The starting design was a 69-residue minibinder that sat against its target, a flavodoxin from an Anaerolineae bacterium, using three helices and a loop.

Target: MEMRALVAYMSKTGNTRKVAEAIYEALDCEKEIMPIDRVTDISAYDLSFLGFPVEKFGPAPKTVSLLGRLCRPGSDVALFITHAAPEDADELAPWLEKFRDAAAGANILGMFDCQGQLARWVKFIMTVMPDRELRAMAKRDSSQGQPDAARLGRAQAFAREMLERKRSQATCP

Starting binder: MSEEEKKETSKETFWYLLSLEDPPSLKDLREAIEYIEEQNKKNPEMLKEVKKVAQETEEKFFPEELAAE

Co-folded model of the target and the binder:
Amino acid sequence: MEMRALVAYMSKTGNTRKVAEAIYEALDCEKEIMPIDRVTDISAYDLSFLGFPVEKFGPAPKTVSLLGRLCRPGSDVALFITHAAPEDADELAPWLEKFRDAAAGANILGMFDCQGQLARWVKFIMTVMPDRELRAMAKRDSSQGQPDAARLGRAQAFAREMLERKRSQATCP
Amino acid sequence: MSEEEKKETSKETFWYLLSLEDPPSLKDLREAIEYIEEQNKKNPEMLKEVKKVAQETEEKFFPEELAAE
């Protein structure tokens, strides 16, 4: 069965791009990878992986607009989201749900998230602020070196799972 | 401001900052500083310190952009 997949991401050099590249490498099918700014339509693909960073507690306004435009009935999408939070943080779920809501026009096969490295200037602010609680939280920051090989491996497992799920739809009406 | 309110402000600031995944620009930094200033608007001593942190951060991470202004 010939499957055609797209991997599209928002970010040229950041954490989201790294995850997108890992997903792309793991897909065993006809595939393309590109920055999401180059994507006008996803209807030509059987499965589209759409990736974004969290910005201010959820998707940026541009991300909401892009997802609303691209995610149409008949499209199958898988989302991948990067953030600097630990993956087990309770605060993360509401942020991630906003991405799911923005993509609700398509059939969302799944959503993956992982930690990426906190921006250097953000870490600096947290460290130098005269706020003892904020500085204590900064010392516990687990984002250094993220996404690591284990996270990229989980992204690859996600990619394979989404492709298998899509292939199962084609054989089991 | 109570101890509980100060801790809640610190947690809100922390989660806001953590929700900025890879903002590359001086504009993004200035927006973050505005958020922190708003969270501390009733604390003049902290606002003074936030302005010092903002200037230090801009100079350290965006020296070329500042020079262009």

Helix 1 laid F14, W15, L17 and L18 on a largely nonpolar target surface that included A84, W95, V122, M126 and L134. The following loop ran beside the target's V54 to K56, with the binder's E21 reaching toward the target's N15 and H83. Helices 2 and 3 gathered around the target's W121, and helix 3 continued along its F124, I125 and M129.

All structures and binding changes here came from a computer model judging predicted interfaces, and none was measured. Below, "position" always refers to the binder, and residues written like W121 are the target's unless marked otherwise.

## Trial 1: positions 15 and 57

The swaps were W to Y at position 15 and T to D at position 57. In a word, the prediction was worse, and by a wide margin. The tryptophan had rested on A89 and W95 and hydrogen bonded to E91, while the threonine had met F124 and I125. The variant could not be placed reliably, but a smaller ring or a charge beside nonpolar residues could each have been costly.

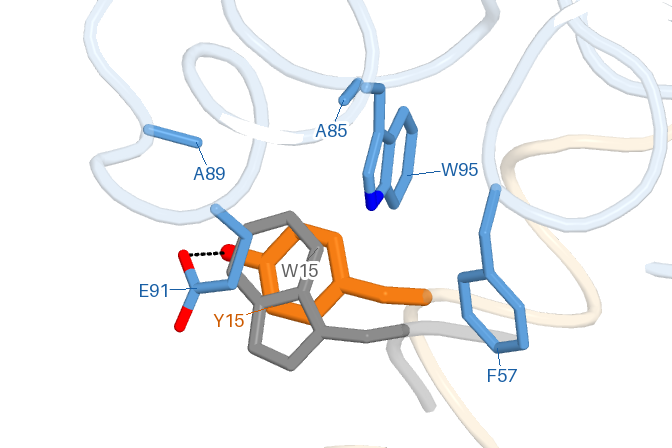
W to Y at position 15 near the target's A89, E91 and W95, with the old side chain gray, the new one orange and target residues blue. The close-ups each come from a single predicted structure, whose polar contacts are dashed; the text goes by what most predictions agree on, which may be fewer bonds.

## Trial 2: positions 17 and 29

With L to H at position 17 and L to G at position 29, the binder's predicted hold loosened greatly. The leucines had covered V122 and M126, and W121, respectively. No trustworthy pose emerged. Histidine is more polar and glycine has no side chain, so both plausibly gave up hydrophobic contact.

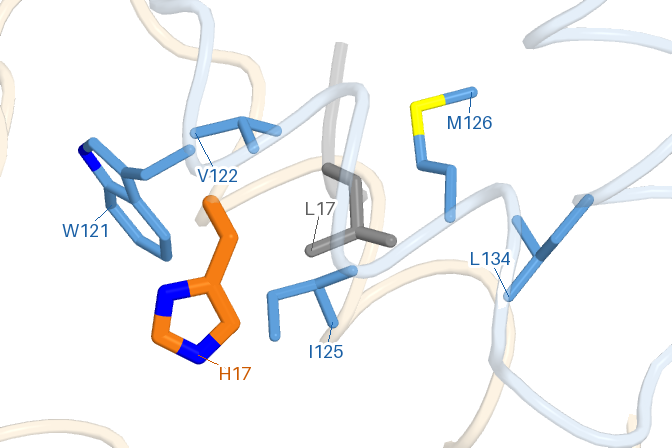
L to H at position 17, near the target's V122 and M126.

## Trial 3: positions 20 and 50

Carrying L to R at position 20 and V to I at position 50, the binder was predicted to attach far less firmly. The leucine had lain against K56 and the valine against M129. Arginine might have repelled the like-charged K56, but with no dependable pose this remained a guess.

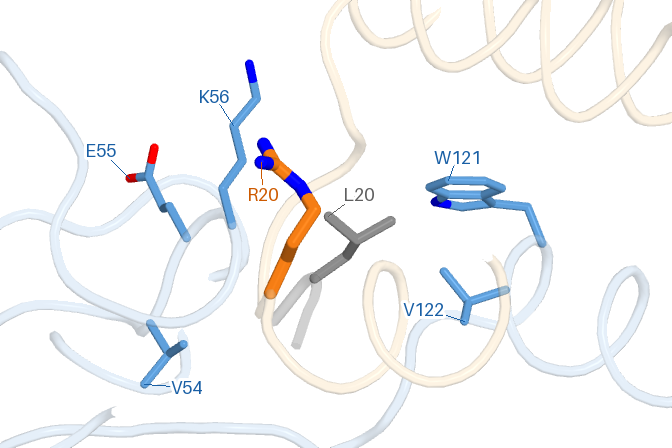
L to R at position 20, near the target's E55 and K56.

## Trial 4: positions 23 and 32

For P to V at position 23 with A to F at position 32, the computed verdict was much worse. Valine touched K12 but lost the proline's backbone hydrogen bond to W121. Phenylalanine kept alanine's contact with W121 and added I125, yet the salt bridge from the neighboring binder residue E31 to K56 broke. The large ring may have nudged helix 2 aside.

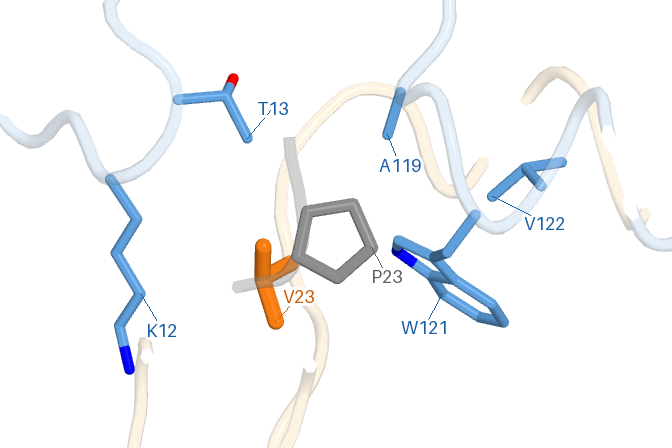
P to V at position 23, near the target's K12 and W121.

## Trial 5: positions 10 and 21

Given S to T at position 10 and E to Q at position 21, the modelled hold tightened. Threonine kept serine's hydrogen bond to D131 and, with its extra methyl group, reached L134. Glutamine traded glutamate's hydrogen bonds to N15 and T82 for one to the backbone of H83, and also touched G116. The binder's D22 gained hydrogen bonds to the backbone of K12 and T13.

A neutral amide is easier to bury than a carboxylate and can donate to a backbone carbonyl, which may have helped, though neither swap was tested alone. Both were carried forward in the new running best.

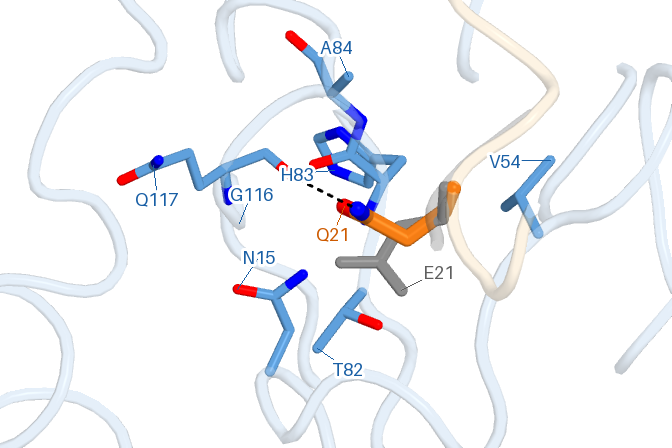
E to Q at position 21, near the target's N15, T82, H83 and G116.

## Trial 6: positions 35 and 62

Bearing Y to M at position 35 and F to I at position 62, the binder was expected to attach much less firmly than the running best. The old rings had leaned on F57 and W121, respectively, and neither replacement stayed in touch with the target. The binder's T10 also lost its bond to D131. Flat rings probably suited these aromatic partners better.

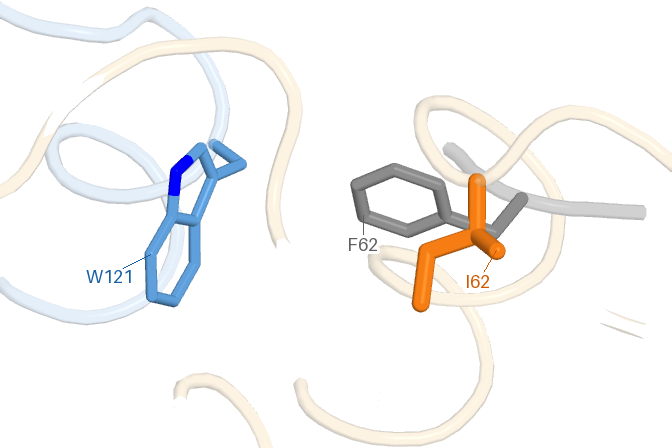
F to I at position 62, beside the target's W121.

## Trial 7: positions 35 and 60

The swaps Y to F at position 35 and K to G at position 60 were, in short, predicted to be far worse. The tyrosine had touched F57, and the lysine had lain along F124. The variant's placement was uncertain. Glycine removed lysine's long carbon chain and may have weakened helix 3, although the missing tyrosine hydroxyl could also have mattered.

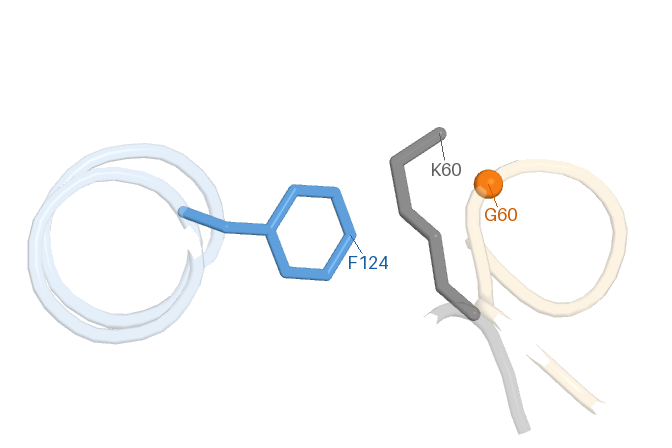
K to G at position 60 beside the target's F124, with the variant laid onto the earlier design's pose.

## Trial 8: positions 14 and 17

With F to I at position 14 and L to M at position 17, the computed hold slackened sharply. Isoleucine kept L134 and M137 and picked up E133, but lost the phenylalanine's contact with M126. Methionine retained V122 and M126 and added I125. Both swaps preserved nonpolar character, so shape was the likelier problem.

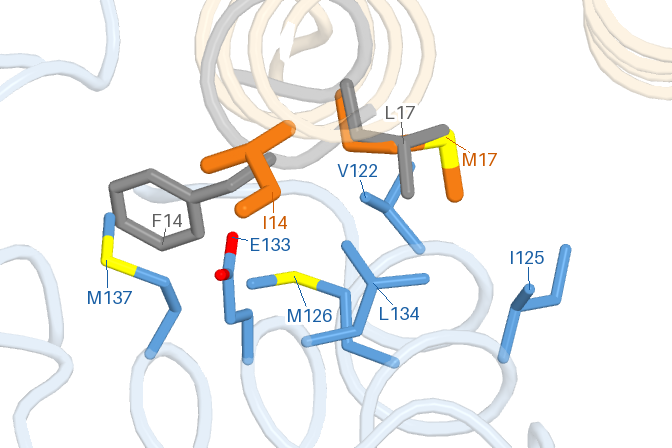
L to M at position 17 and F to I at position 14, near the target's V122, M126, L134 and M137.

## Trial 9: positions 14 and 24

Carrying F to W at position 14 and P to R at position 24, the binder attached less firmly in the model. Tryptophan kept M126, L134 and M137 and added A138. Where proline had only grazed T13, arginine hydrogen bonded to the backbone of K12. These gains did not explain the decline, though losing proline's stiffness might have contributed.

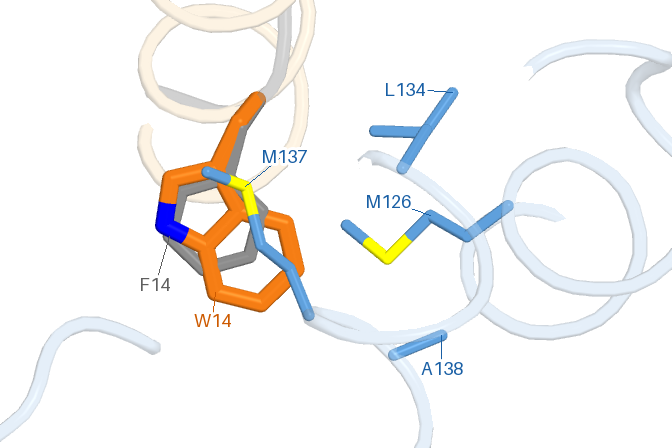
F to W at position 14, near the target's M126, L134, M137 and A138.

## Trial 10: positions 25 and 29

Taken together, S to K at position 25 and L to F at position 29 earned a much worse prediction. Serine had brushed W121, while lysine found no lasting partner. Phenylalanine kept the leucine's contact with W121 and added I125, but the binder's Q21 lost its backbone pairing with V54. The swaps may have displaced the nearby loop.

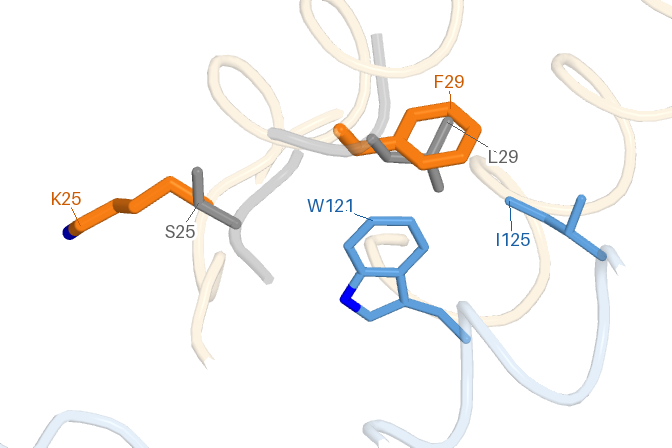
L to F at position 29 and S to K at position 25, near the target's W121 and I125.

## Trial 11: positions 14 and 62

Once F to V at position 14 and F to M at position 62 were present, the predicted hold weakened greatly. Valine still met L134 and M137 but fell short of M126, and methionine let go of W121. Both echoed the earlier isoleucines, suggesting that these sites needed the reach and breadth of a ring.

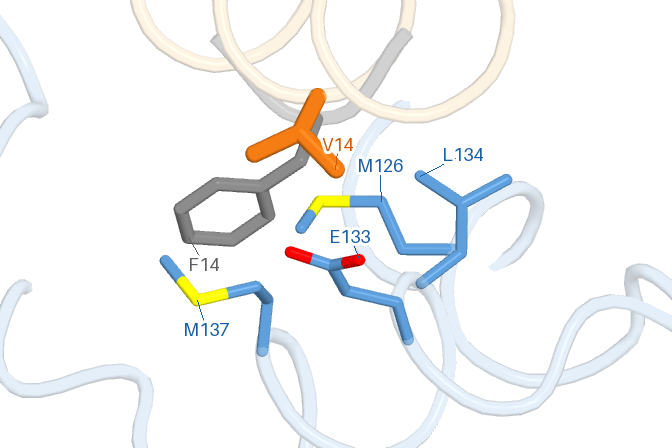
F to V at position 14, near the target's M126, L134 and M137.

## Trial 12: positions 17 and 18

With L to V at position 17 and L to I at position 18, the binder was modelled as attaching far less firmly. Valine still touched V122 and M126, and isoleucine added A85 to A84 and L118. However, the binder's Q21 again came unpaired from V54. Both new side chains branch close to the backbone, which suits a helix less well and may have altered its seating.

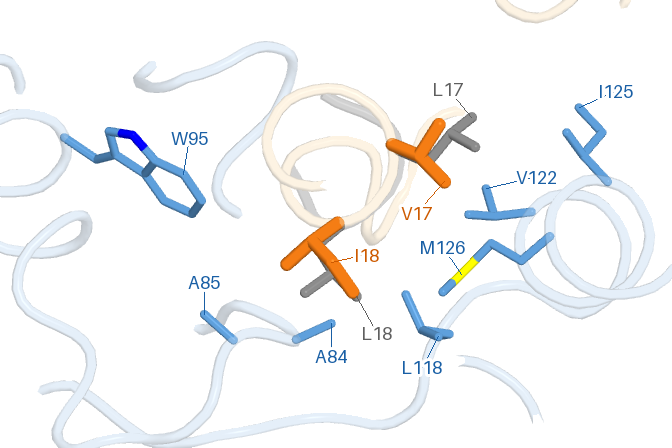
L to I at position 18 and L to V at position 17, near the target's A84, L118, V122 and M126.

## Trial 13: positions 19 and 29

For S to M at position 19 and L to R at position 29, the predicted result was simply much worse. Serine had hydrogen bonded to the backbone of K56 and F57. Methionine touched both, along with V54 and W95, but made no such bonds, while arginine stayed against W121 as leucine had. Bulk apparently could not stand in for a well-placed hydroxyl.

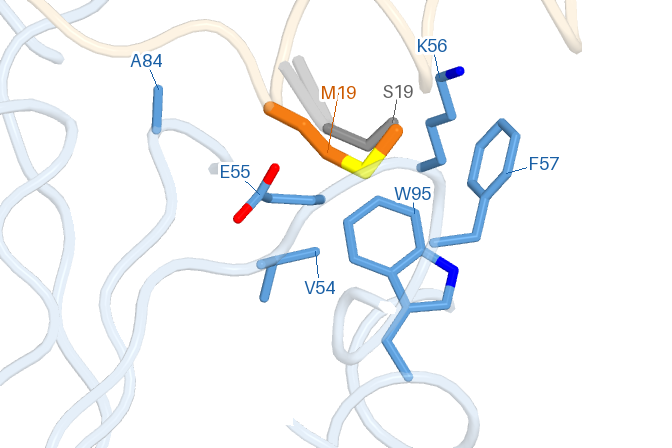
S to M at position 19, near the target's V54, K56, F57 and W95.

## Trial 14: positions 23 and 51

Provided with P to S at position 23 and K to E at position 51, the binder tightened its predicted hold. In the running best, the proline had only skimmed T13. Serine hydrogen bonded to E55 and, through its backbone, to W121, and the backbones of the binder's Q21 and D22 also bonded to E55.

Position 51 had no steady contact before or after, so the serine was the likelier cause, although a charge effect could not be excluded. Both swaps joined those of trial 5 in the running best.

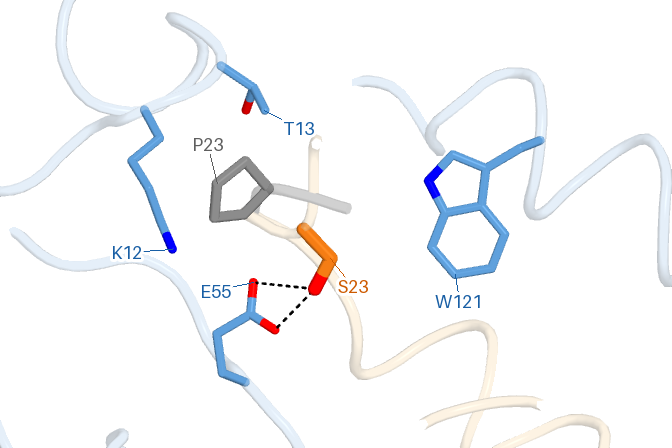
P to S at position 23, near the target's E55 and W121.

## Trial 15: positions 18 and 32

Carrying L to Y at position 18 and A to I at position 32, the binder was expected to attach less firmly. Tyrosine kept A84 and L118, spread onto P86 and M126, and hydrogen bonded to D141. Isoleucine, like alanine, touched W121. Next to the tyrosine, however, the binder's S19 lost a bond to the backbone of K56, so the extra bulk may have disturbed the fit.

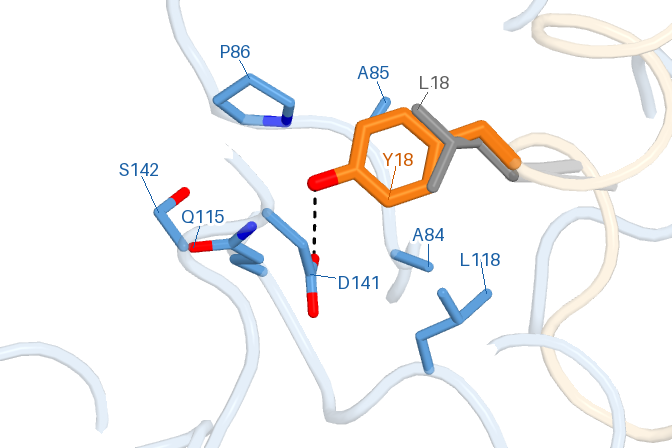
L to Y at position 18, near the target's A84, P86, L118 and D141.

## Trial 16: positions 14 and 57

Summed up, F to L at position 14 with T to Y at position 57 was computed to be far worse. The binder shifted on the target, and leucine kept none of the phenylalanine's contacts. Tyrosine retained W121 but lost the threonine's contacts with F124 and I125, perhaps being too large for that space.

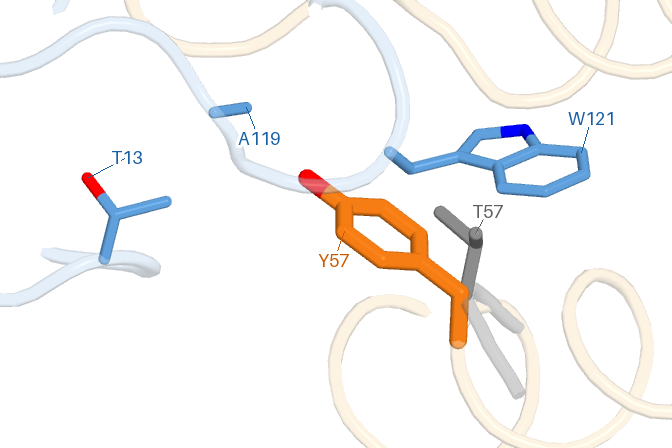
T to Y at position 57 near the target's A119 and W121, with the old binder laid onto the new pose.

## Trial 17: positions 35 and 61

With Y to S at position 35 and F to I at position 61, the modelled hold loosened drastically. The tyrosine had by now only a light touch on F57, but the phenylalanine had nestled among R120, W121 and F124. Neither replacement held a contact, and the pose moved, suggesting that the ring at position 61 had served as an anchor.

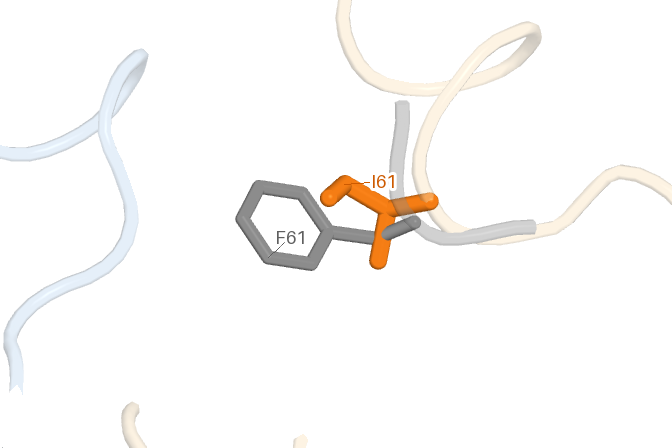
F to I at position 61, with the old binder laid onto the new pose and no target residue close enough to draw.

## Trial 18: positions 14 and 19

Bearing F to L at position 14 and S to W at position 19, the binder was predicted to attach much less firmly. Leucine kept L134 and M137 but missed M126. Tryptophan touched only V54, giving up the serine's bonds to K56 and F57. As with methionine, a large side chain seemed unsuited to this small polar site.

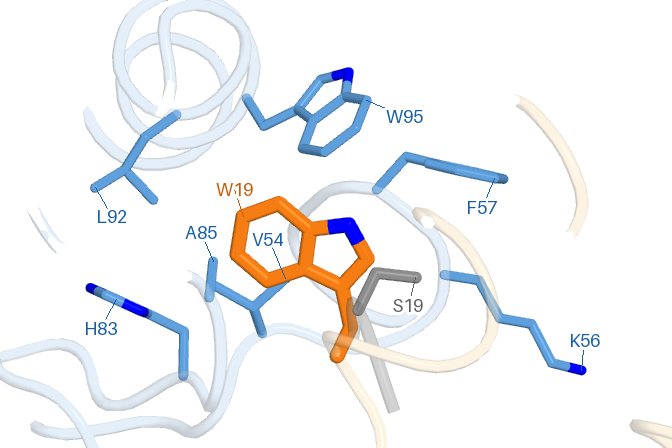
S to W at position 19, near the target's V54, K56, F57 and W95.

## What the predictions favor

The best design overall came from trial 14, with a confidently modelled interface and a far better predicted hold than the start. It carried S to T at position 10, E to Q at position 21, P to S at position 23 and K to E at position 51.

Final binder: MSEEEKKETTKETFWYLLSLQDSPSLKDLREAIEYIEEQNKKNPEMLKEVEKVAQETEEKFFPEELAAE

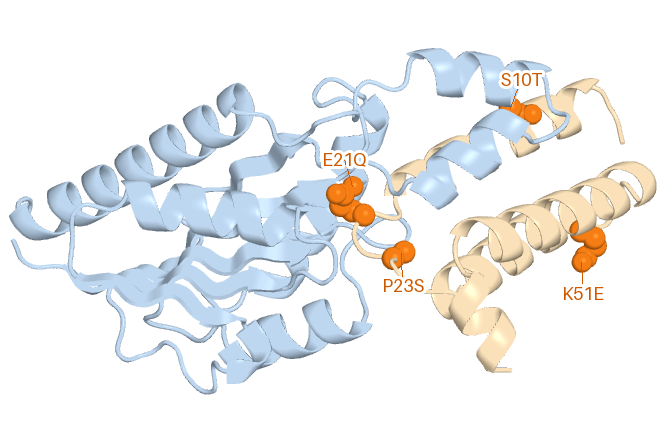
The final complex, with the target pale blue, the binder pale orange and side chains that differ from the start as orange spheres.

Because the swaps came in pairs, preferences at single positions remained inferences. On helix 1, the predictions favored phenylalanine at position 14 against M126, L134 and M137, tryptophan at 15 beside W95, and leucines at 17 and 18. Around W121 and F124, they favored phenylalanines at positions 61 and 62, leucine at 29, and small residues at 32 and 57.

The polar sites appeared to want precise hydrogen bonding: threonine at position 10 for D131, serine at 19 for the backbone of K56 and F57, glutamine at 21 beside H83, and serine at 23 for E55. The predictions argued against replacing the anchoring rings with aliphatic side chains, putting glycine at helical contacts, placing charge on nonpolar patches, and adding bulk that reached more of the target at the expense of hydrogen bonds to its backbone.